The starting design is a 79-residue minibinder set against a FERM domain-containing protein from Streptomyces. Its third strand pairs with the edge of a target strand, and its second helix rests on the largely nonpolar surface alongside.

Target sequence: MGVEPEFAGETRRTIDLVAVTGEDLKFSYDAVGQSVAVRWCTRSGKVVLNLFREGAILLRVQERDGETQLVVEFETRDTVGELRLKVFPEVSLTETSLFS

Starting binder sequence: SLRRIAKRLKRELGDNTDVDVYVGDDGQLVIDIIVTLKDGSIMDIRVEMNYDPNLSEEELYQKVYTFVAKYFYILVAPQ

Structure prediction before any mutation:
């Protein structure tokens, strides 16, 4: 199987979000390695997004105002940040970070 | 009560979970789920959703369970 390293590993868990979004969207989280990965392809198979981030300290799911988002909070020695992946009603991603 | 909802959710999600349900500072319903996976690792998941205090306990449970099952069942189910 052509599973990419960001989606394979003994401590990594992967959610296939196609049933929620209608799009080829995968989200993975490794609680020991404190990392997340997101792969998003259009229905035609074009890769829109393929990302990997470290420093993940909390995974949240928020439902607010008819929208559903997966939120990952990040903290490293020098930064705090968040990745916000909207999965309903449409897929989009926003990422912020701040130096401390 | 939210304690009963948390106990019921734990029963459905499995013995490898600890579940707490409460109203957060901003009035949202918060569901904290701690999952111990078969390889011994810990997964800490926080679900925040709109809270309607007018729902019956059964209606609220069904709403919570449906939301959790949609996003996390594969991750929280026993392996």
């Amino acid at each position: 199987m052509g599973v990419e390293p960001e989606f394979a590993g003994e401590t990594r868990r992967t959610i296939d979000l196609v049933a929620v979004t209608g799009e080829d969207l995968k989200f993975s989280y490794d609680a020991v390695g404190q990392s997340v990965a997101v792969r998003w392809c259009t229905r035609s198979g074009k890769v829109v997004l393929n990302l990997f981030r470290e420093g993940a300290i909390l995974l949240r799911v928020q439902e607010r105002d008819g929208e559903t988002q997966l939120v990952v909070e990040f903290e490293t020695r020098d930064t705090v940040g968040e990745l916000r992946l909207k999965v309903f009603p449409e897929v989009s991603l926003t990422e912020t970070s701040l130096f401390s | 009560s939210l304690r009963r909802i948390a106990k019921r959710l734990k029963r459905e999600l499995g013995d490898n979970t600890d579940v707490d349900v409460y109203v957060g500072d901003d009035g949202q319903l918060v569901i904290d789920i701690i999952v111990t996976l078969k390889d011994g690792s810990i997964m800490d998941i926080r679900v925040e959703m709109n809270y309607d205090p007018n729902l019956s306990e059964e209606e609220l449970y069904q709403k919570v369970y449906t939301f959790v099952a949609k996003y996390f069942y594969i991750l929280v189910a026993p392996q």

The binder's Arg46 and Glu48 make the pairing, with backbone hydrogen bonds to target Leu59, Val61 and Glu63, while its helix presents Phe67, Tyr71, Phe72 and Leu75. All structures and outcomes here are computed, and none has been confirmed by experiment. Each mutant is made from, and compared with, the best binder so far, called the template.

What does p.Phe67Asn, at a helix residue lying against target Val61, Glu63 and Thr68, do to the strength of the complex? It is predicted to weaken it, so the template stands. Asparagine only grazes target Glu63, the binder shifts, and its helix loses contact with target Val20 and Val87. The large nonpolar ring probably helps seat the helix.

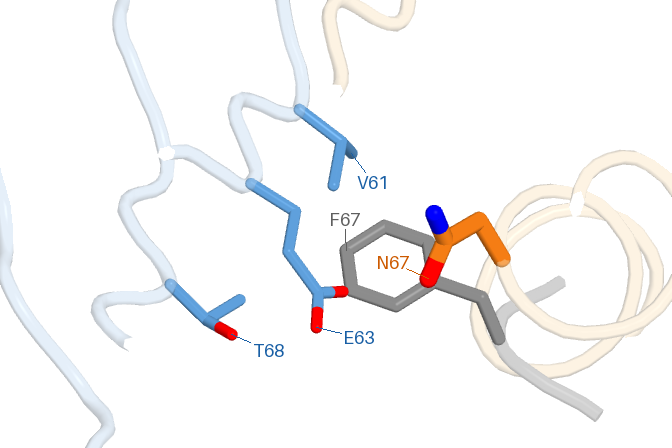
The p.Phe67Asn site, with the old side chain in gray, the new one in orange, and target Val61, Glu63 and Thr68 in blue. In every panel, a dashed line is a polar contact in that particular model; a bond that most other predictions lack is treated as absent in the text.

Binder Leu37 brushes target Arg13, and binder Phe72 rests on target Ile15, Leu59 and Val61. Which way does affinity move with p.Leu37His and p.Phe72Glu? Downward, by prediction, and both are dropped. The binder can no longer be placed reliably. A charge driven into a nonpolar patch is a plausible cause, though the two mutations are not separated.

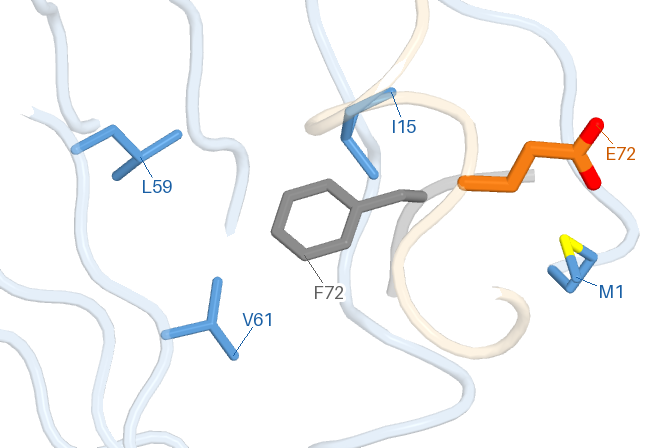
The p.Phe72Glu site with target Ile15, Leu59 and Val61.

Besides pairing backbones, binder Glu48 forms a salt bridge with target Arg60 and a hydrogen bond with target Gln62. If the binder carried p.Glu48Asp, plus p.Leu37Glu beside target Arg13, would binding get stronger? No, modelled binding stays about the same, and the template is kept. The shorter Asp48 retains the backbone bonds but loses those other two links, while Glu37 gains a salt bridge to target Arg13. Loss and gain may cancel.

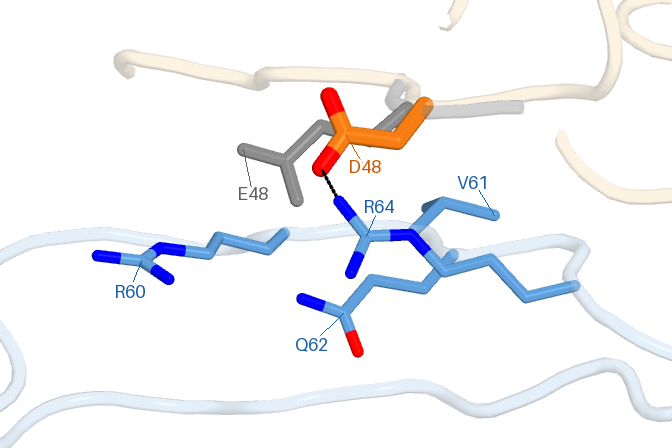
The p.Glu48Asp site with target Arg60, Val61, Gln62 and Arg64.

Is p.Leu75Ala, which trims a helix side chain touching target Arg13 and Ile15, likely to hurt the interaction? Yes, it is predicted to, and leucine stays. No dependable arrangement of the complex emerges. Alanine presumably has too little reach to anchor this end of the helix.

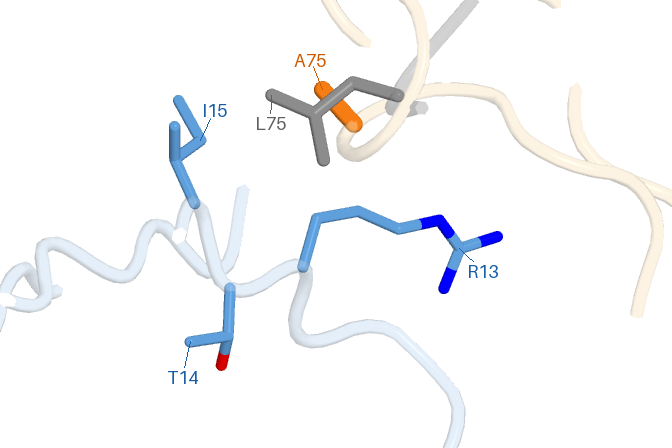
The p.Leu75Ala site with target Arg13, Thr14 and Ile15.

Binder Tyr71 meets target Leu17, Val20, Val61, Thr68 and Val87, whereas Ile74, on the same helix, has no steady partner. Do p.Tyr71Phe and p.Ile74Pro bring a gain in affinity? Yes, predicted affinity improves, and this mutant becomes the template. Phe71 lies against target Val20, Thr68, Val87 and Phe88, Pro74 reaches target Ile15, and binder Leu75 gains a backbone hydrogen bond to target Arg13. Shedding a hydroxyl may suit the nonpolar surroundings, and proline may reshape the helix end, but neither can be credited alone.

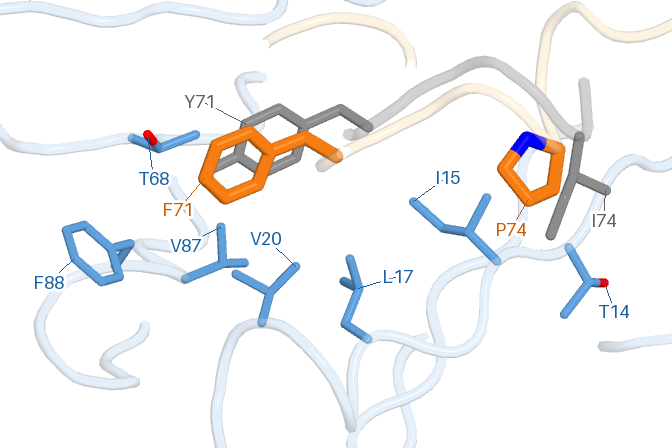
The p.Tyr71Phe and p.Ile74Pro sites with target Ile15, Leu17, Val20, Thr68, Val87 and Phe88.

Binder Arg46 pairs with target Leu59 and Val61 and leans on target Arg60. Is the p.Arg46Glu mutant likely to gain or lose affinity? It is expected to lose, and is set aside. Glutamate keeps the same contacts, and binder Glu48 adds a salt bridge to target Arg64. An acid beside an arginine looks attractive, so the contacts leave this loss unexplained.

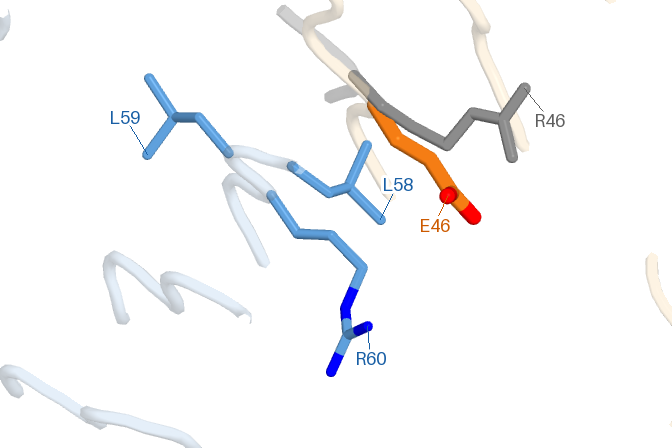
The p.Arg46Glu site with target Leu58, Leu59 and Arg60.

Next along the binder's strand, Val47 hardly reaches target Val61. What does p.Val47Phe do to the complex? It strengthens it greatly in the prediction, giving a new template. The ring settles onto target Val61, which binder Phe71 now touches too, and binder Asp26 regains a salt bridge with target Arg64. The larger side chain probably fills space left open beside the paired strands.

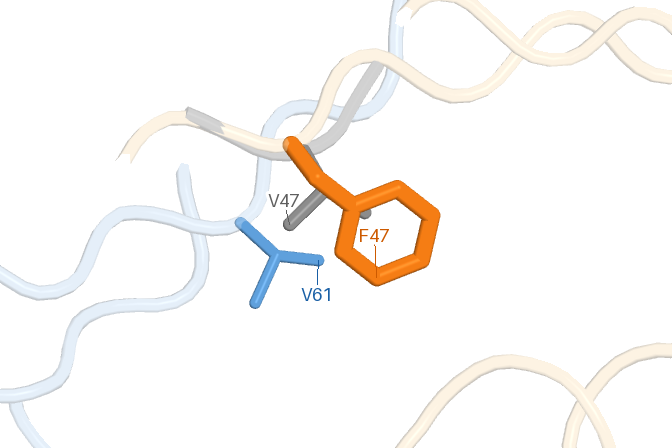
The p.Val47Phe site with target Val61.

Where does affinity go with p.Asp26Trp, which replaces that loop partner of target Arg64, and p.Met43Trp, at a strand residue touching target Arg13 and Ala31? Predicted affinity falls steeply, and neither is kept. Trp26 finds no stable contact, while Trp43 lies against target Arg13, Tyr29 and Ala31. The missing salt bridge or the strain of housing bulky rings could contribute, but the blame cannot be divided.

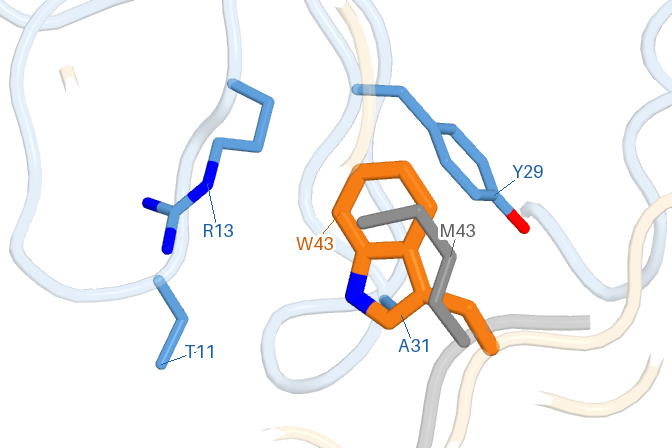
The p.Met43Trp site with target Thr11, Arg13, Tyr29 and Ala31.

If the same methionine instead underwent p.Met43Gln, along with p.Ala77Leu at a loop residue just skimming target Arg13, would binding tighten? No, computed binding is about level, so the template is unchanged. Gln43 meets target Tyr29 and Ala31, Leu77 meets target Thr11 and Arg13, and the helix gains backbone hydrogen bonds to that arginine as binder Gln79 leaves it. New contacts need not add up to a better interface.

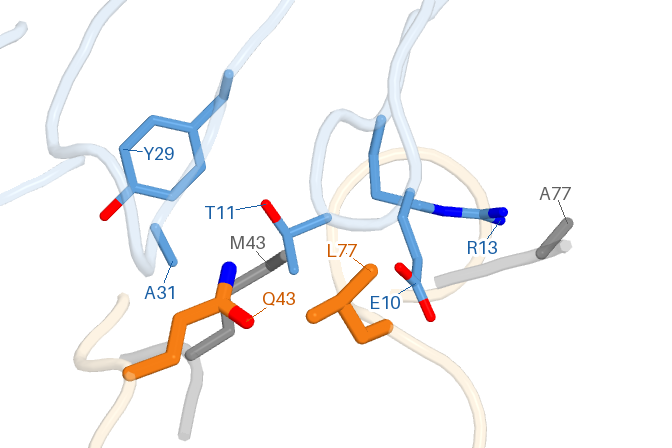
The p.Met43Gln and p.Ala77Leu sites with target Thr11, Arg13, Tyr29 and Ala31.

Binder Gln28 and Ala77 make only glancing contact with target Arg64 and Arg13, respectively. Are p.Gln28Tyr and p.Ala77Pro likely to hurt the interaction? No, they are predicted to help, and both enter the template. Tyr28 lies along target Arg64 and Asp65, hydrogen bonding to the latter, and Pro77 rests on target Arg13. Binder Asp44 now pairs backbones with target Leu59, and binder Glu48 bridges to target Arg64. Together the mutations seem to secure both ends of the interface.

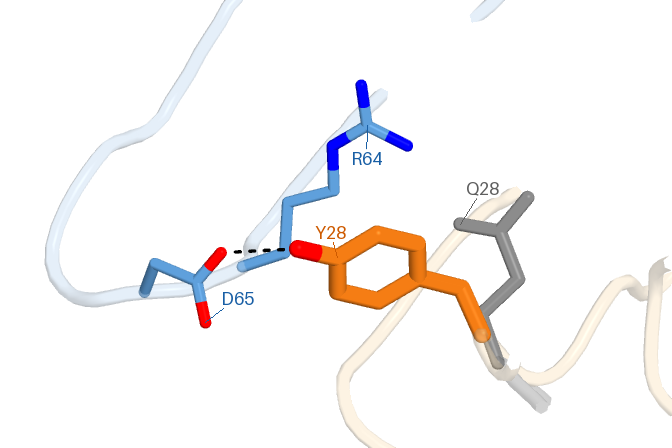
The p.Gln28Tyr site with target Arg64 and Asp65.

Binder Met49 sits at the fringe of target Glu63 and Arg64. Is there affinity to gain from p.Met49Lys combined with p.Pro77His, which replaces the proline on target Arg13? No, the pair reduces predicted affinity and is discarded. Lys49 meets target Glu63, but His77 scarcely reaches target Arg13. Binder Lys70 loses its salt bridge to target Glu63, and binder Asp44 its backbone bond to target Leu59. These losses may outweigh backbone bonds gained elsewhere.

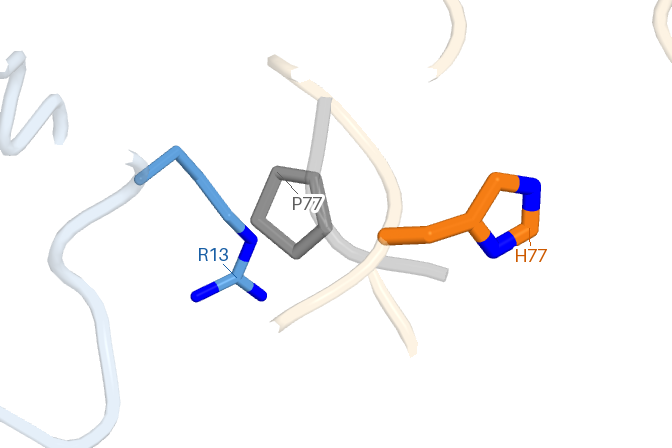
The p.Pro77His site with target Arg13, the old binder overlaid on the new pose.

Binder Arg46 now touches target Leu58 as well as Arg60, and the binder's loop residue Asn50 contacts target Arg64 and hydrogen bonds to target Asp65. Would p.Arg46Glu with p.Asn50Asp gain or lose affinity? Likely neither; predicted affinity holds, as does the template. Glu46 preserves the strand pairing, and Asp50 adds a backbone bond to target Glu63 while bringing like charge near target Asp65. Since p.Arg46Glu alone fared worse earlier, either its companion or the altered template may offset the cost.

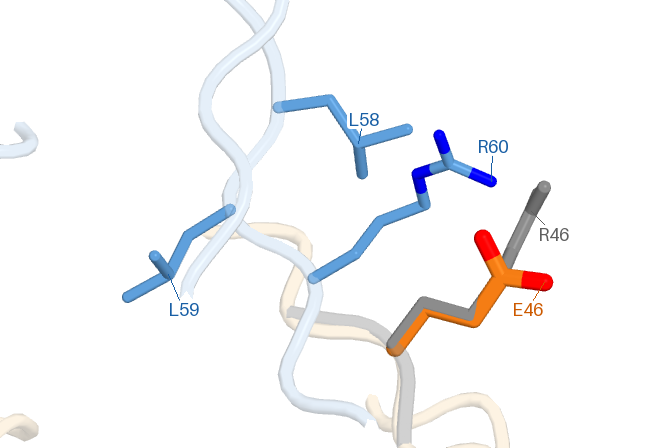
The p.Arg46Glu site in this mutant, with target Leu58, Leu59 and Arg60.

What does the charge reversal p.Asp44Lys do to the complex, given that the aspartate touches target Leu58 and pairs with target Leu59? Nothing notable in the prediction, and it is not carried forward. Lysine gives up the Leu58 contact but keeps the backbone bond, suggesting that the main chain matters most here.

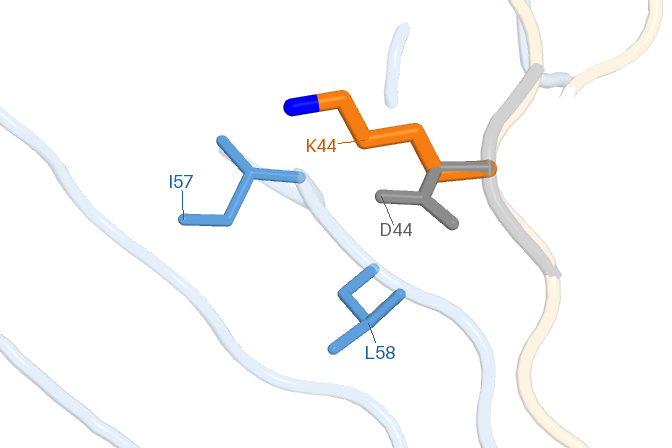
The p.Asp44Lys site with target Ile57 and Leu58.

If the binder carried p.Asp26Gly, removing the side chain that bridges to target Arg64, would it bind more strongly? No, binding is expected to stay much the same, and the template keeps its aspartate. Glycine has no lasting target contact, and binder Asn50 loses a hydrogen bond to target Asp65. The salt bridge appears dispensable in this template, perhaps because other binder residues also engage that arginine.

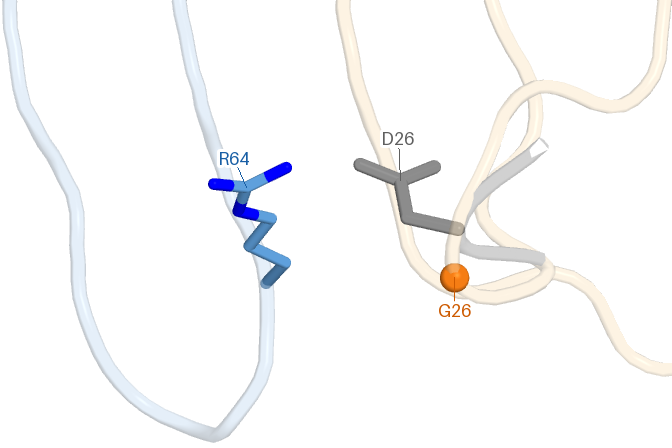
The p.Asp26Gly site with target Arg64.

Binder Tyr28 covers target Arg64 and Asp65, and binder Met43 now rests on target Tyr29 and Ala31. In which direction do p.Tyr28Arg and p.Met43Ser move affinity? Downward, as modelled, so the template remains. Arg28 hydrogen bonds to the backbone of target Glu63, and Ser43 to target Tyr29. However, Arg28 puts positive charge beside target Arg64, which loses its salt bridge with binder Glu48. Repulsion and reduced packing may both count.

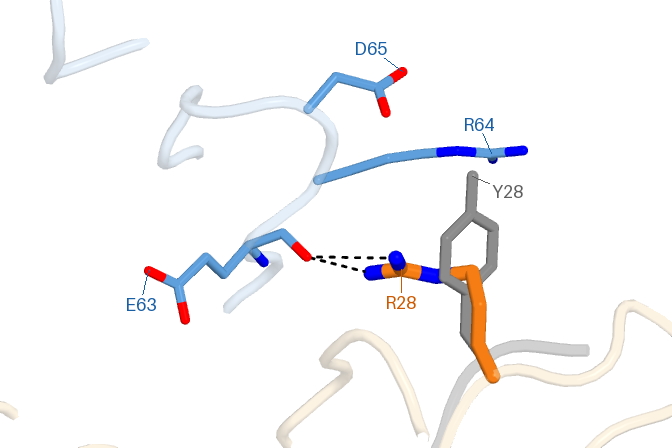
The p.Tyr28Arg site with target Glu63, Arg64 and Asp65.

Is the interaction likely to suffer from p.Tyr28Pro, at that same tyrosine, together with p.Glu48Arg, at the glutamate bridging target Arg60 and Arg64? Yes, the predicted damage is large, and both are rejected. The binder moves to another stretch of the target, with Pro28 on target Leu98 and Arg48 by target Thr96 and Ser97. The two target arginines probably repel Arg48, and proline may also disturb the binder's second strand.

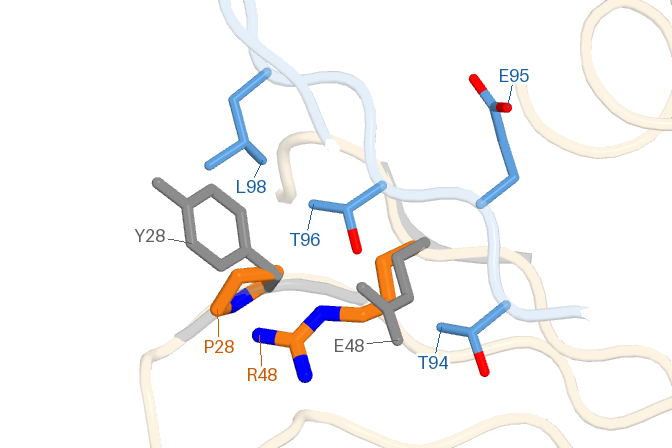
The p.Glu48Arg and p.Tyr28Pro sites with target Thr94, Glu95, Thr96 and Leu98, the old binder overlaid on the new pose.

Does affinity rise with p.Glu48Phe, again replacing the bridging glutamate, and p.Leu75Val, which shortens a side chain now on target Ile15 and Phe27? No, computed affinity drops sharply, and the template is retained. The binder's placement is too uncertain to read contacts from. Phenylalanine cannot form salt bridges, and valine may fall short as alanine seemed to, so either or both could be responsible.

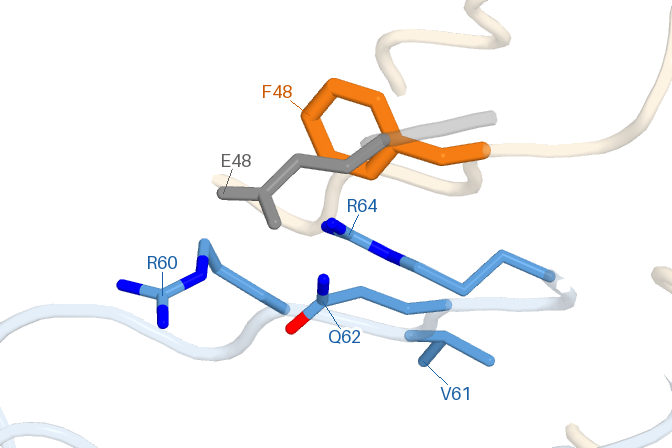
The p.Glu48Phe site with target Arg60, Val61, Gln62 and Arg64.

The best design overall carries p.Gln28Tyr, p.Val47Phe, p.Tyr71Phe, p.Ile74Pro and p.Ala77Pro. It is predicted to bind far better than the start, with a confidently modelled interface.

Its sequence: SLRRIAKRLKRELGDNTDVDVYVGDDGYLVIDIIVTLKDGSIMDIRFEMNYDPNLSEEELYQKVYTFVAKFFYPLVPPQ

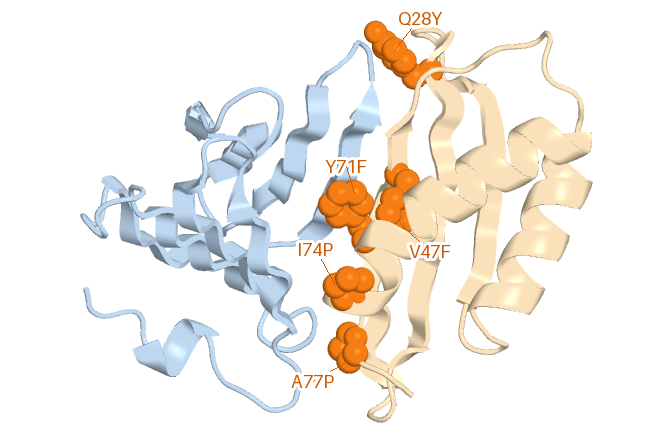
The whole final complex, with the target in pale blue, the binder in pale orange, and side chains that differ from the start as orange spheres.

The predictions favor a binder whose strand pairs, through positions 44, 46 and 48, with target Leu59, Val61 and Glu63, backed by large nonpolar side chains. Binder Phe47 on target Val61 is the clearest single gain. On the helix, Phe67 and Leu75 are worth keeping, and probably Phe72, while Phe71 and Pro74 help as a pair. So do binder Tyr28, by target Arg64 and Asp65, and binder Pro77, by target Arg13. An acid at binder position 48 suits target Arg60 and Arg64, and arginine is the safer choice at 46.

Positions 26 and 44 tolerate glycine and lysine, respectively. The predictions disfavor small or polar replacements on the helix's contact face and, on the evidence of paired mutations only, positive charge at 28 or 48, proline at 28, and tryptophans at 26 and 43.